The target was an HPr domain-containing protein, possibly a single domain of it, and the binder was a nanobody. The site was a mostly helical surface with adjoining loops, mixing nonpolar and charged side chains.

Target sequence: MRTKQVDIYQRYTPIPIAVLITAANCFDCDIYIDNGKSKVNVKNYDEMKKGLVTRNRNLLFYFDGKDEKAAEGRIEMLFQP

Starting nanobody: EVQVVESGGGLVQPGGSLRLSCAASGFSATYKVAEFAWYRQAPGNQHERVAIIFDDGFTAYRDSVKGRFTISRDNAKNTGYLQMNSLKSEDTAVYYCATGIGRKDYTIPGHKYWGQGTQVTVSS

Here is the predicted structure of the unmutated complex.
Amino acid sequence: MRTKQVDIYQRYTPIPIAVLITAANCFDCDIYIDNGKSKVNVKNYDEMKKGLVTRNRNLLFYFDGKDEKAAEGRIEMLFQP
Amino acid sequence: EVQVVESGGGLVQPGGSLRLSCAASGFSATYKVAEFAWYRQAPGNQHERVAIIFDDGFTAYRDSVKGRFTISRDNAKNTGYLQMNSLKSEDTAVYYCATGIGRKDYTIPGHKYWGQGTQVTVSS
């Protein structure tokens, strides 16, 4: 299992949730965000739409599975300026 | 209609090279290919992802092919490529191209379209 914390406003323009969901669905590992209350499955549109409310600028991503290293790299690149 | 067609497979000696192509077509200019991914399956084994490339150039490789295989794409042609060098008998498999094709600015289902496969055989 790997983790990555990102600042969702580090970039001038925030990344749309559609871009995150698309990226996550290309990997076999489990990908979720812990928003302090529950796990949000990054591969699931309804969970992302509901669970990614704007209460915190930092998101903690969890990656668990065979391709977790590649998935972490993809998410990290998406949040780089 | 949307088509995904692989080509470039064949019979090659150990240490040889092949270049696979994956041509995506049958969609309007408002659509894009989000990713090209190459999977392979040998008899008796499960599918495994060999390499993936996204439309912004991010790539990832299976450890067993890292340094030997190179994935690339030509967005003007909507075509992905897998350059396979230093081939080994363990690379023998049917290779499949998987793509997510959909409207720009929308969620695109990953790996929705698959080609029919191209055989790669590395003979001793």

Numbering runs sequentially along each chain, without an antibody scheme. Every effect described here rests on a model's assessment of a predicted interface, so structures and outcomes alike were computed, not measured.

Initially, binder Glu35 (CDR1), Ile52 and Phe54 (CDR2) and His111 (CDR3) surrounded target Cys26. CDR2 also reached target Arg74, CDR3 lay against target Ala18, Ile21 and Thr22, and framework Arg49 paired with target Asp67. Each trial mutated the parent sequence, meaning the best binder up to that point.

## Trial 1: Positions 56 and 107

After p.Asp56Trp/p.Thr107Trp, the predicted interface was far less stable. Binder Asp56 had formed a salt bridge with target Arg74, and binder Thr107 had rested against target Ala18 and Ile21. The variant could not be placed reliably, so lost charge and excess bulk were only possible explanations.

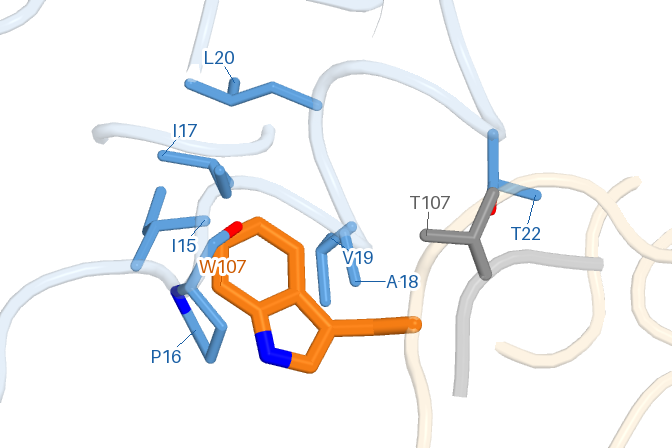
Mutation p.Thr107Trp overlaid on the parent's pose near target Ala18, Val19 and Thr22, with the old side chain gray, the new one orange and target residues blue. Only one of the repeated predictions is pictured each time, with dashes for its possible hydrogen bonds; a bond that most other predictions lack is treated as absent in the text.

## Trial 2: Positions 54 and 56

The pair p.Phe54Arg/p.Asp56Ser was computed to be strongly unfavorable. Binder Phe54 had lain against target Cys26, Phe27 and Arg74. No dependable pose emerged, but adding a positive charge while removing a negative one beside target Arg74 may have turned attraction into repulsion.

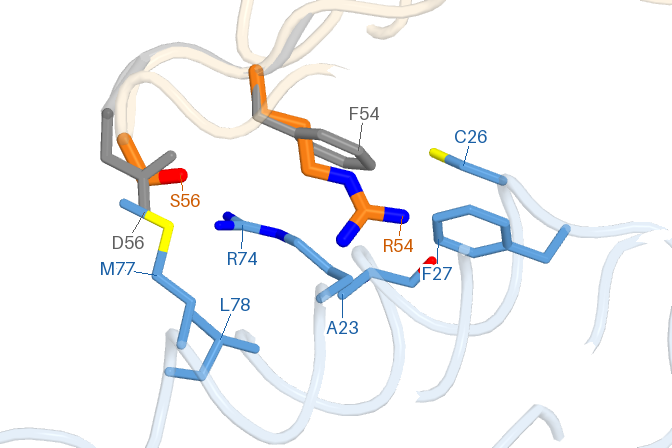
Mutations p.Phe54Arg/p.Asp56Ser overlaid on the parent's pose near target Cys26, Phe27 and Arg74.

## Trial 3: Position 54

When p.Phe54Ile was introduced, predicted binding declined sharply, and the nanobody's placement became uncertain. Isoleucine kept the position nonpolar, which suggested that spanning target Cys26, Phe27 and Arg74 also required the reach or flat face of a ring.

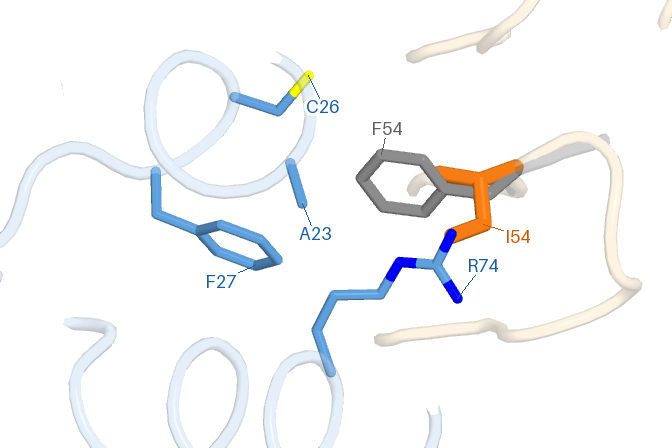
Mutation p.Phe54Ile overlaid on the parent's pose near target Cys26, Phe27 and Arg74.

## Trial 4: Positions 58 and 108

The modelled interface after p.Phe58Arg/p.Ile108Thr was much less stable. Binder Phe58 had covered target Gly73, Arg74 and Met77, while the backbone of binder Ile108 had hydrogen-bonded to target Thr22. The new contacts could not be established, though a positive charge near target Arg74 was a plausible liability.

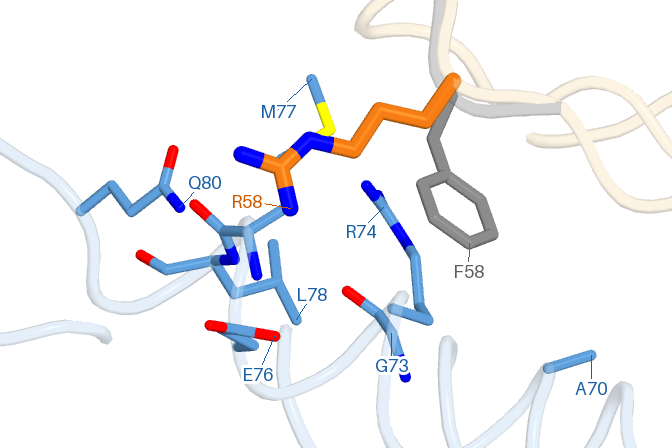
Mutation p.Phe58Arg overlaid on the parent's pose near target Gly73, Arg74 and Met77.

## Trial 5: Position 52

The mutation p.Ile52His was highly unfavorable in the prediction. Binder Ile52 had made nonpolar contact with target Cys26. A more polar, differently shaped histidine may have fitted poorly there, but the pose was too uncertain to tell.

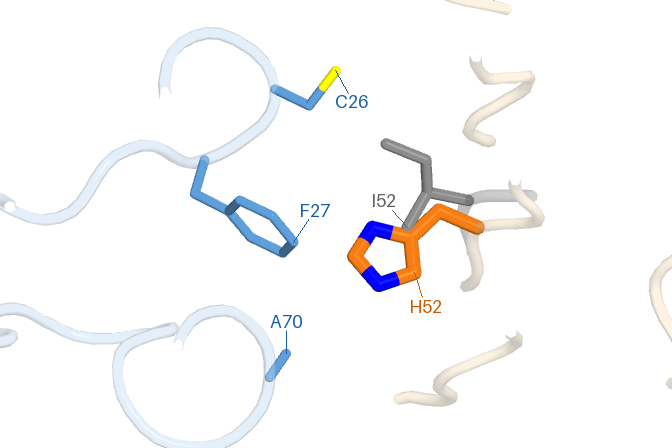
Mutation p.Ile52His with target Cys26, Phe27 and Ala70.

## Trial 6: Positions 34 and 100

With p.Ala34Leu/p.Gly100Met, predicted binding improved greatly, and this variant became the parent sequence. Binder Gly100 in CDR3 had made no consistent contact, whereas methionine lay across target Thr22, Asn25 and Cys26. Binder position 34 in CDR1 only grazed target Thr22 before and after. Methionine filling empty space was the likelier explanation, although neither mutation was tested alone.

Elsewhere, binder Tyr39 gained a hydrogen bond to target Asp28, and binder Ile52 and Tyr106 met target Phe27 and Val19, respectively. Binder Ile108 lost its backbone bond to target Thr22, and binder His111 lost contact with target Cys26.

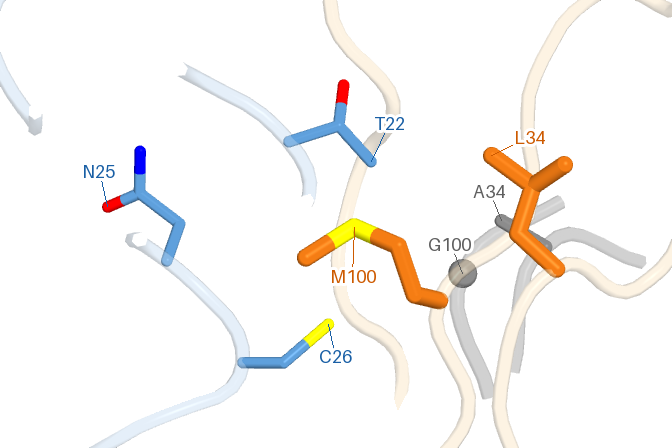
Mutations p.Ala34Leu/p.Gly100Met with target Thr22, Asn25 and Cys26.

## Trial 7: Position 35

After p.Glu35Ala, the interface was predicted to be more stable, and the mutation joined the parent sequence. Binder Glu35 had pressed against target Cys26, which alanine scarcely reached, and binder Ile52 lost its contact with target Phe27. Less contact could still have helped: burying a carboxylate without a charged partner costs favorable interactions with water, and alanine presumably avoided that cost.

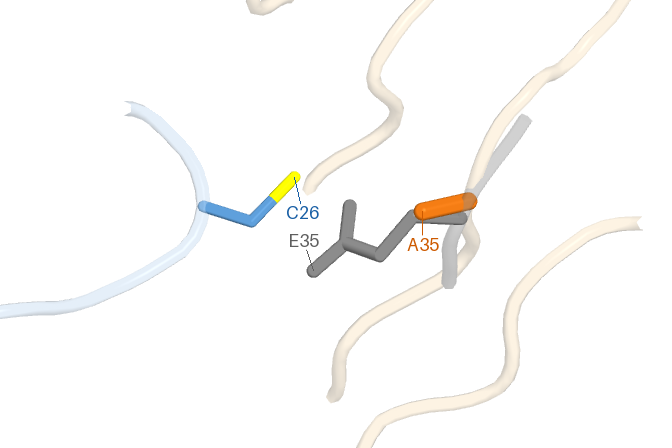
Mutation p.Glu35Ala with target Cys26.

## Trial 8: Positions 30 and 100

The combination p.Thr30Gly/p.Met100Phe was modelled as unfavorable. Binder position 30 in CDR1 had no lasting contact in either form. Phe100 retained target Cys26 but gave up Thr22 and Asn25. Although binder Leu34 settled against target Thr22, binder Lys112 lost a hydrogen bond to the backbone of target Asn25. A rigid ring probably followed this helix less well than flexible methionine.

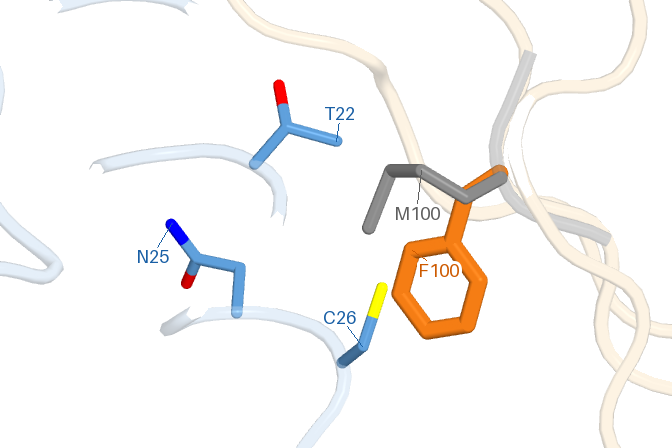
Mutation p.Met100Phe with target Thr22, Asn25 and Cys26.

## Trial 9: Positions 108 and 109

When p.Ile108Tyr/p.Pro109Leu was introduced, predicted binding held steady, and the parent sequence was retained. In CDR3, position 108 skimmed target Ala18 either way, and leucine met target Ala18, Ile21 and Tyr45 as proline had. That patch apparently accepted either nonpolar residue. Binder Ala60 gained contact with target Ala70, while binder Ile52 lost target Cys26.

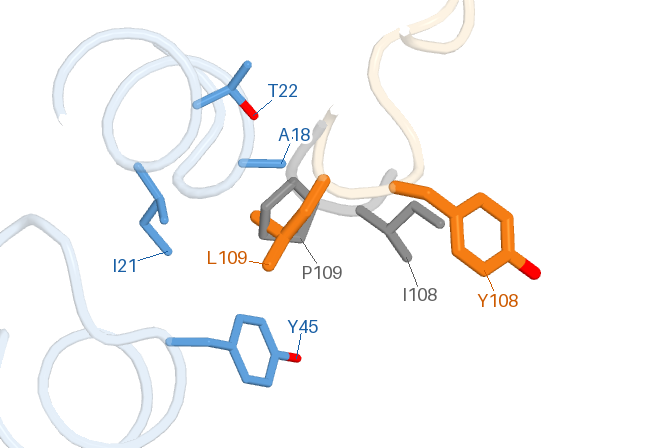
Mutations p.Ile108Tyr/p.Pro109Leu with target Ala18, Ile21 and Tyr45.

## Trial 10: Positions 56 and 108

The computed interface after p.Asp56Ser/p.Ile108Thr was far less stable. Binder Ser56 offered target Arg74 a hydrogen bond in place of a salt bridge, while binder position 108 remained marginal at target Ala18. Losing the charge pair was the probable cause, though the paired mutations left that unproven.

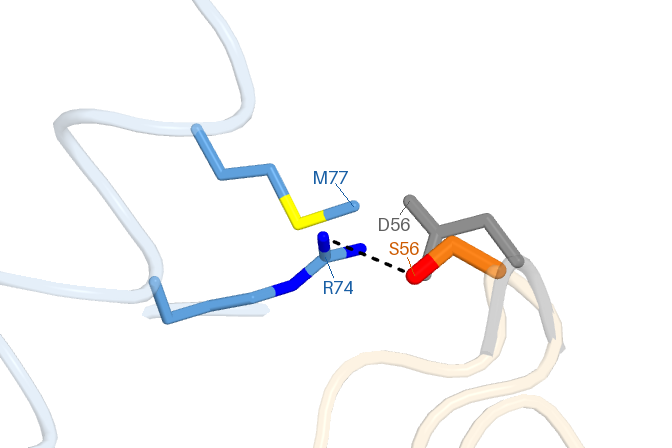
Mutation p.Asp56Ser with target Arg74 and Met77.

## Trial 11: Position 102

The mutation p.Gly102Ala had essentially no predicted effect and was not kept. This CDR3 glycine had lacked a stable contact, and the added methyl group merely brushed target Thr22, probably too lightly to matter. Binder Leu34 gained contact with that threonine, and binder Ile52 lost target Cys26.

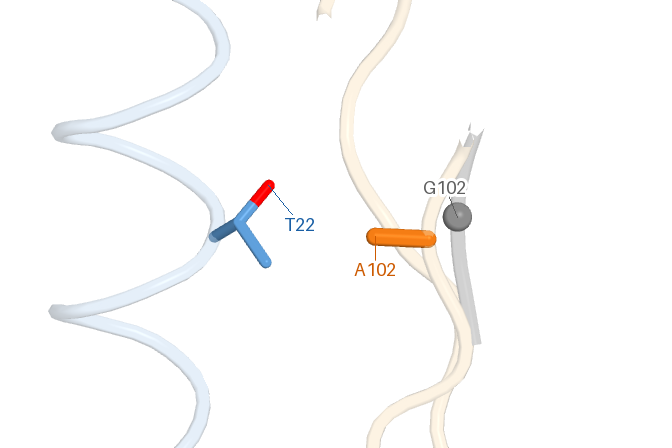
Mutation p.Gly102Ala with target Thr22.

## Trial 12: Positions 30 and 106

With p.Thr30Asp/p.Tyr106Gly, expected binding stayed about level, and the parent sequence stood. Binder position 30 still did not engage the target. Binder Tyr106 had leaned on target Val19, whereas glycine only grazed target Pro16, Ala18 and Val19; binder Ile52 again lost target Cys26. The tyrosine's contact therefore seemed to contribute little.

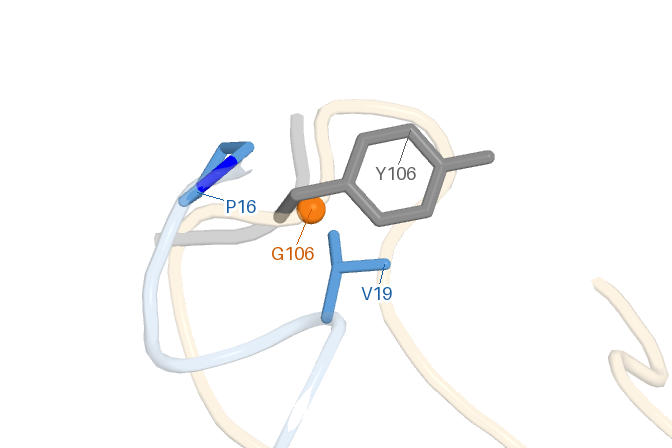
Mutation p.Tyr106Gly with target Pro16 and Val19.

## Trial 13: Position 58

After p.Phe58Leu, the predicted interface was much less stable. The binder's phenylalanine had spanned target Gly73, Arg74 and Met77, but leucine held only Arg74. A glycine leaves a shallow space on a helix, and the broad ring probably covered it in a way that leucine could not.

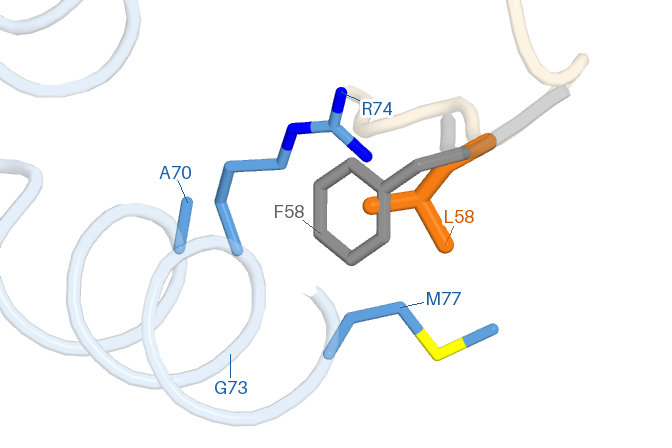
Mutation p.Phe58Leu with target Gly73, Arg74 and Met77.

## Trial 14: Position 52

In the current parent sequence, p.Ile52His was computed to be unfavorable. Histidine contacted target Phe27 instead of Cys26. Binder Leu34 gained target Thr22, but binder Tyr39 lost its hydrogen bond to target Asp28, and binder Arg49 no longer nestled against target Asp67. The penalty was milder than in trial 5, perhaps because the intervening mutations helped hold the pose.

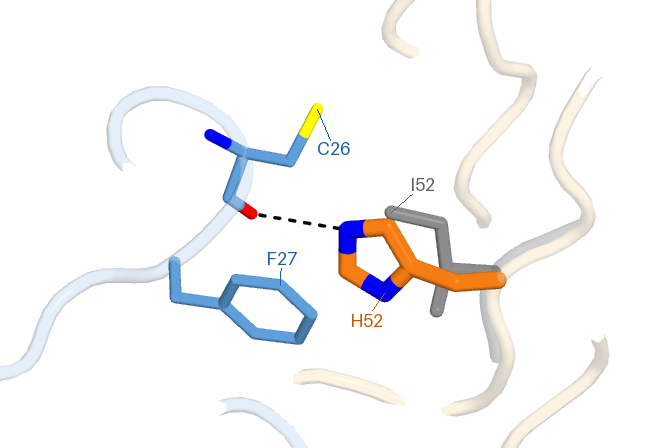
Mutation p.Ile52His with target Cys26 and Phe27.

## Trial 15: Positions 56 and 112

When p.Asp56Gln/p.Lys112Gln was introduced, modelled binding fell steeply. Binder Gln56 traded the salt bridge for glancing contact with target Arg74 and Met77. In CDR3, Gln112 barely reached target Asn25, whose backbone had accepted a hydrogen bond from lysine. Either loss could have contributed.

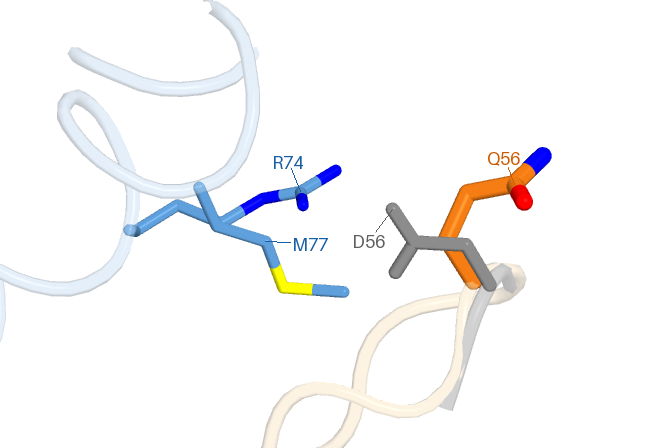
Mutation p.Asp56Gln with target Arg74 and Met77.

## Trial 16: Position 58

On its own, p.Phe58Arg was predicted to be strongly unfavorable. Binder Arg58 kept contact with target Met77 but lost the ring's fit over target Gly73 and Arg74, and it brought a like charge close to the latter. Repulsion plausibly compounded the poorer fit.

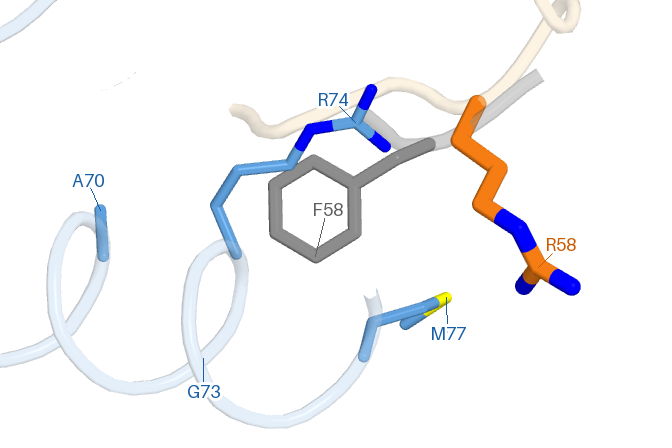
Mutation p.Phe58Arg with target Gly73, Arg74 and Met77.

## Trial 17: Position 108

The modelled interface after p.Ile108Lys was about as stable as before, so the parent sequence stayed unchanged. Lysine, like isoleucine, only skirted target Ala18. Tolerance of such different chemistry suggested that this binder side chain lay at the rim, largely facing solvent.

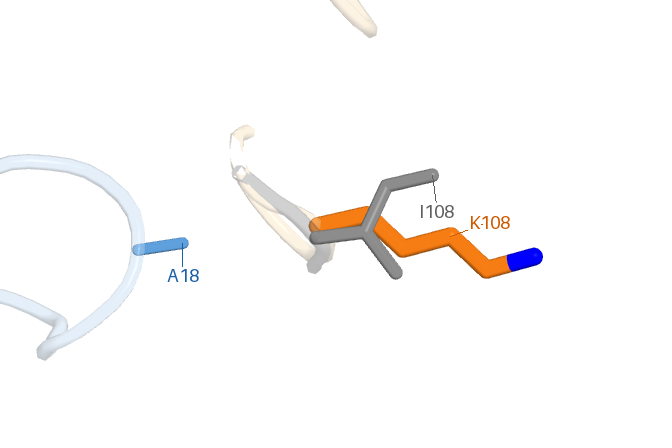
Mutation p.Ile108Lys with target Ala18.

## Trial 18: Position 100

The mutation p.Met100Tyr was unfavorable in the prediction. Like phenylalanine, tyrosine kept target Cys26 but lost Thr22 and Asn25, and binder Lys112 lost its hydrogen bond. Contact between binder Leu34 and target Thr22, and a hydrogen bond from binder Arg49 to the backbone of target Cys26, did not compensate. This single mutation supported the inference that methionine fitted better than a ring.

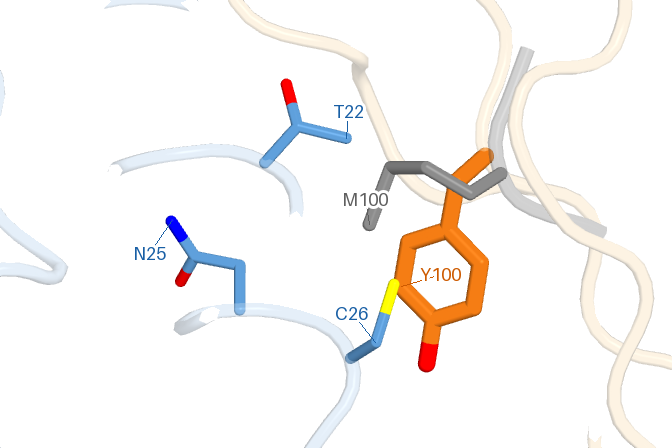
Mutation p.Met100Tyr with target Thr22, Asn25 and Cys26.

## Trial 19: Position 56

With p.Asp56Asn, predicted binding declined sharply. The salt bridge gave way to faint contact with target Arg74 and Met77. Asparagine is close to aspartate in size and shape but neutral, making this the clearest indication that binder position 56 depended on its negative charge.

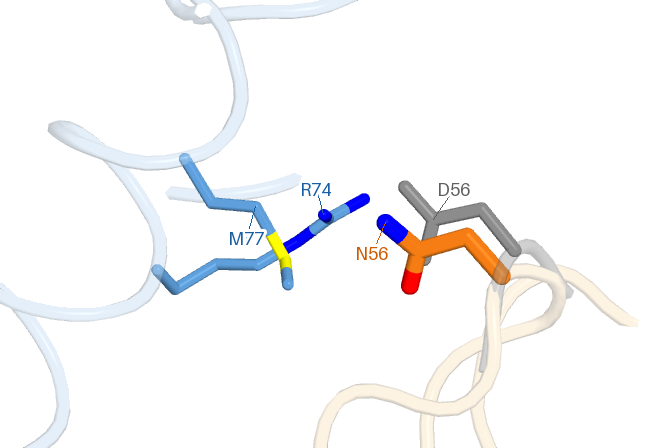
Mutation p.Asp56Asn with target Arg74 and Met77.

## What the predictions favored

The best design came from trial 7 and carried p.Ala34Leu/p.Glu35Ala/p.Gly100Met. It was predicted to bind far better than the starting nanobody, with a confidently modelled interface.

Final sequence: EVQVVESGGGLVQPGGSLRLSCAASGFSATYKVLAFAWYRQAPGNQHERVAIIFDDGFTAYRDSVKGRFTISRDNAKNTGYLQMNSLKSEDTAVYYCATMIGRKDYTIPGHKYWGQGTQVTVSS

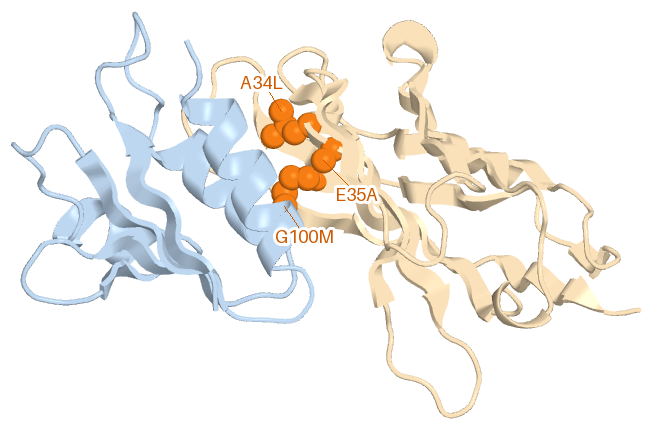
The whole final complex, with the target pale blue, the binder pale orange and the side chains that differ from the start as orange spheres.

The predictions favored a binder that met target Arg74 with both charge and aromatic surface. In CDR2, that meant a negative Asp56 for the salt bridge, Phe54 across target Cys26, Phe27 and Arg74, and Phe58 over target Gly73, Arg74 and Met77. Around target Cys26, they favored nonpolar Ile52, a small uncharged Ala35, and a flexible Met100 that also reached target Thr22 and Asn25.

Polar contacts completed the modelled interface, though their individual worth was untested. Framework Tyr39, Gln46 and Arg49 paired with target Asp28, Lys66 and Asp67, respectively, and binder Gly110 and Lys112 hydrogen-bonded to target Thr22 and Asn25. Binder positions 30, 102, 106, 108 and 109 each accepted a change without clear gain, with only nonpolar residues examined at 109.

The choices to avoid in the binder, according to the predictions, were a neutral residue at 56, an aliphatic or positive replacement at 54 or 58, histidine at 52, glutamate at 35 and an aromatic ring at 100.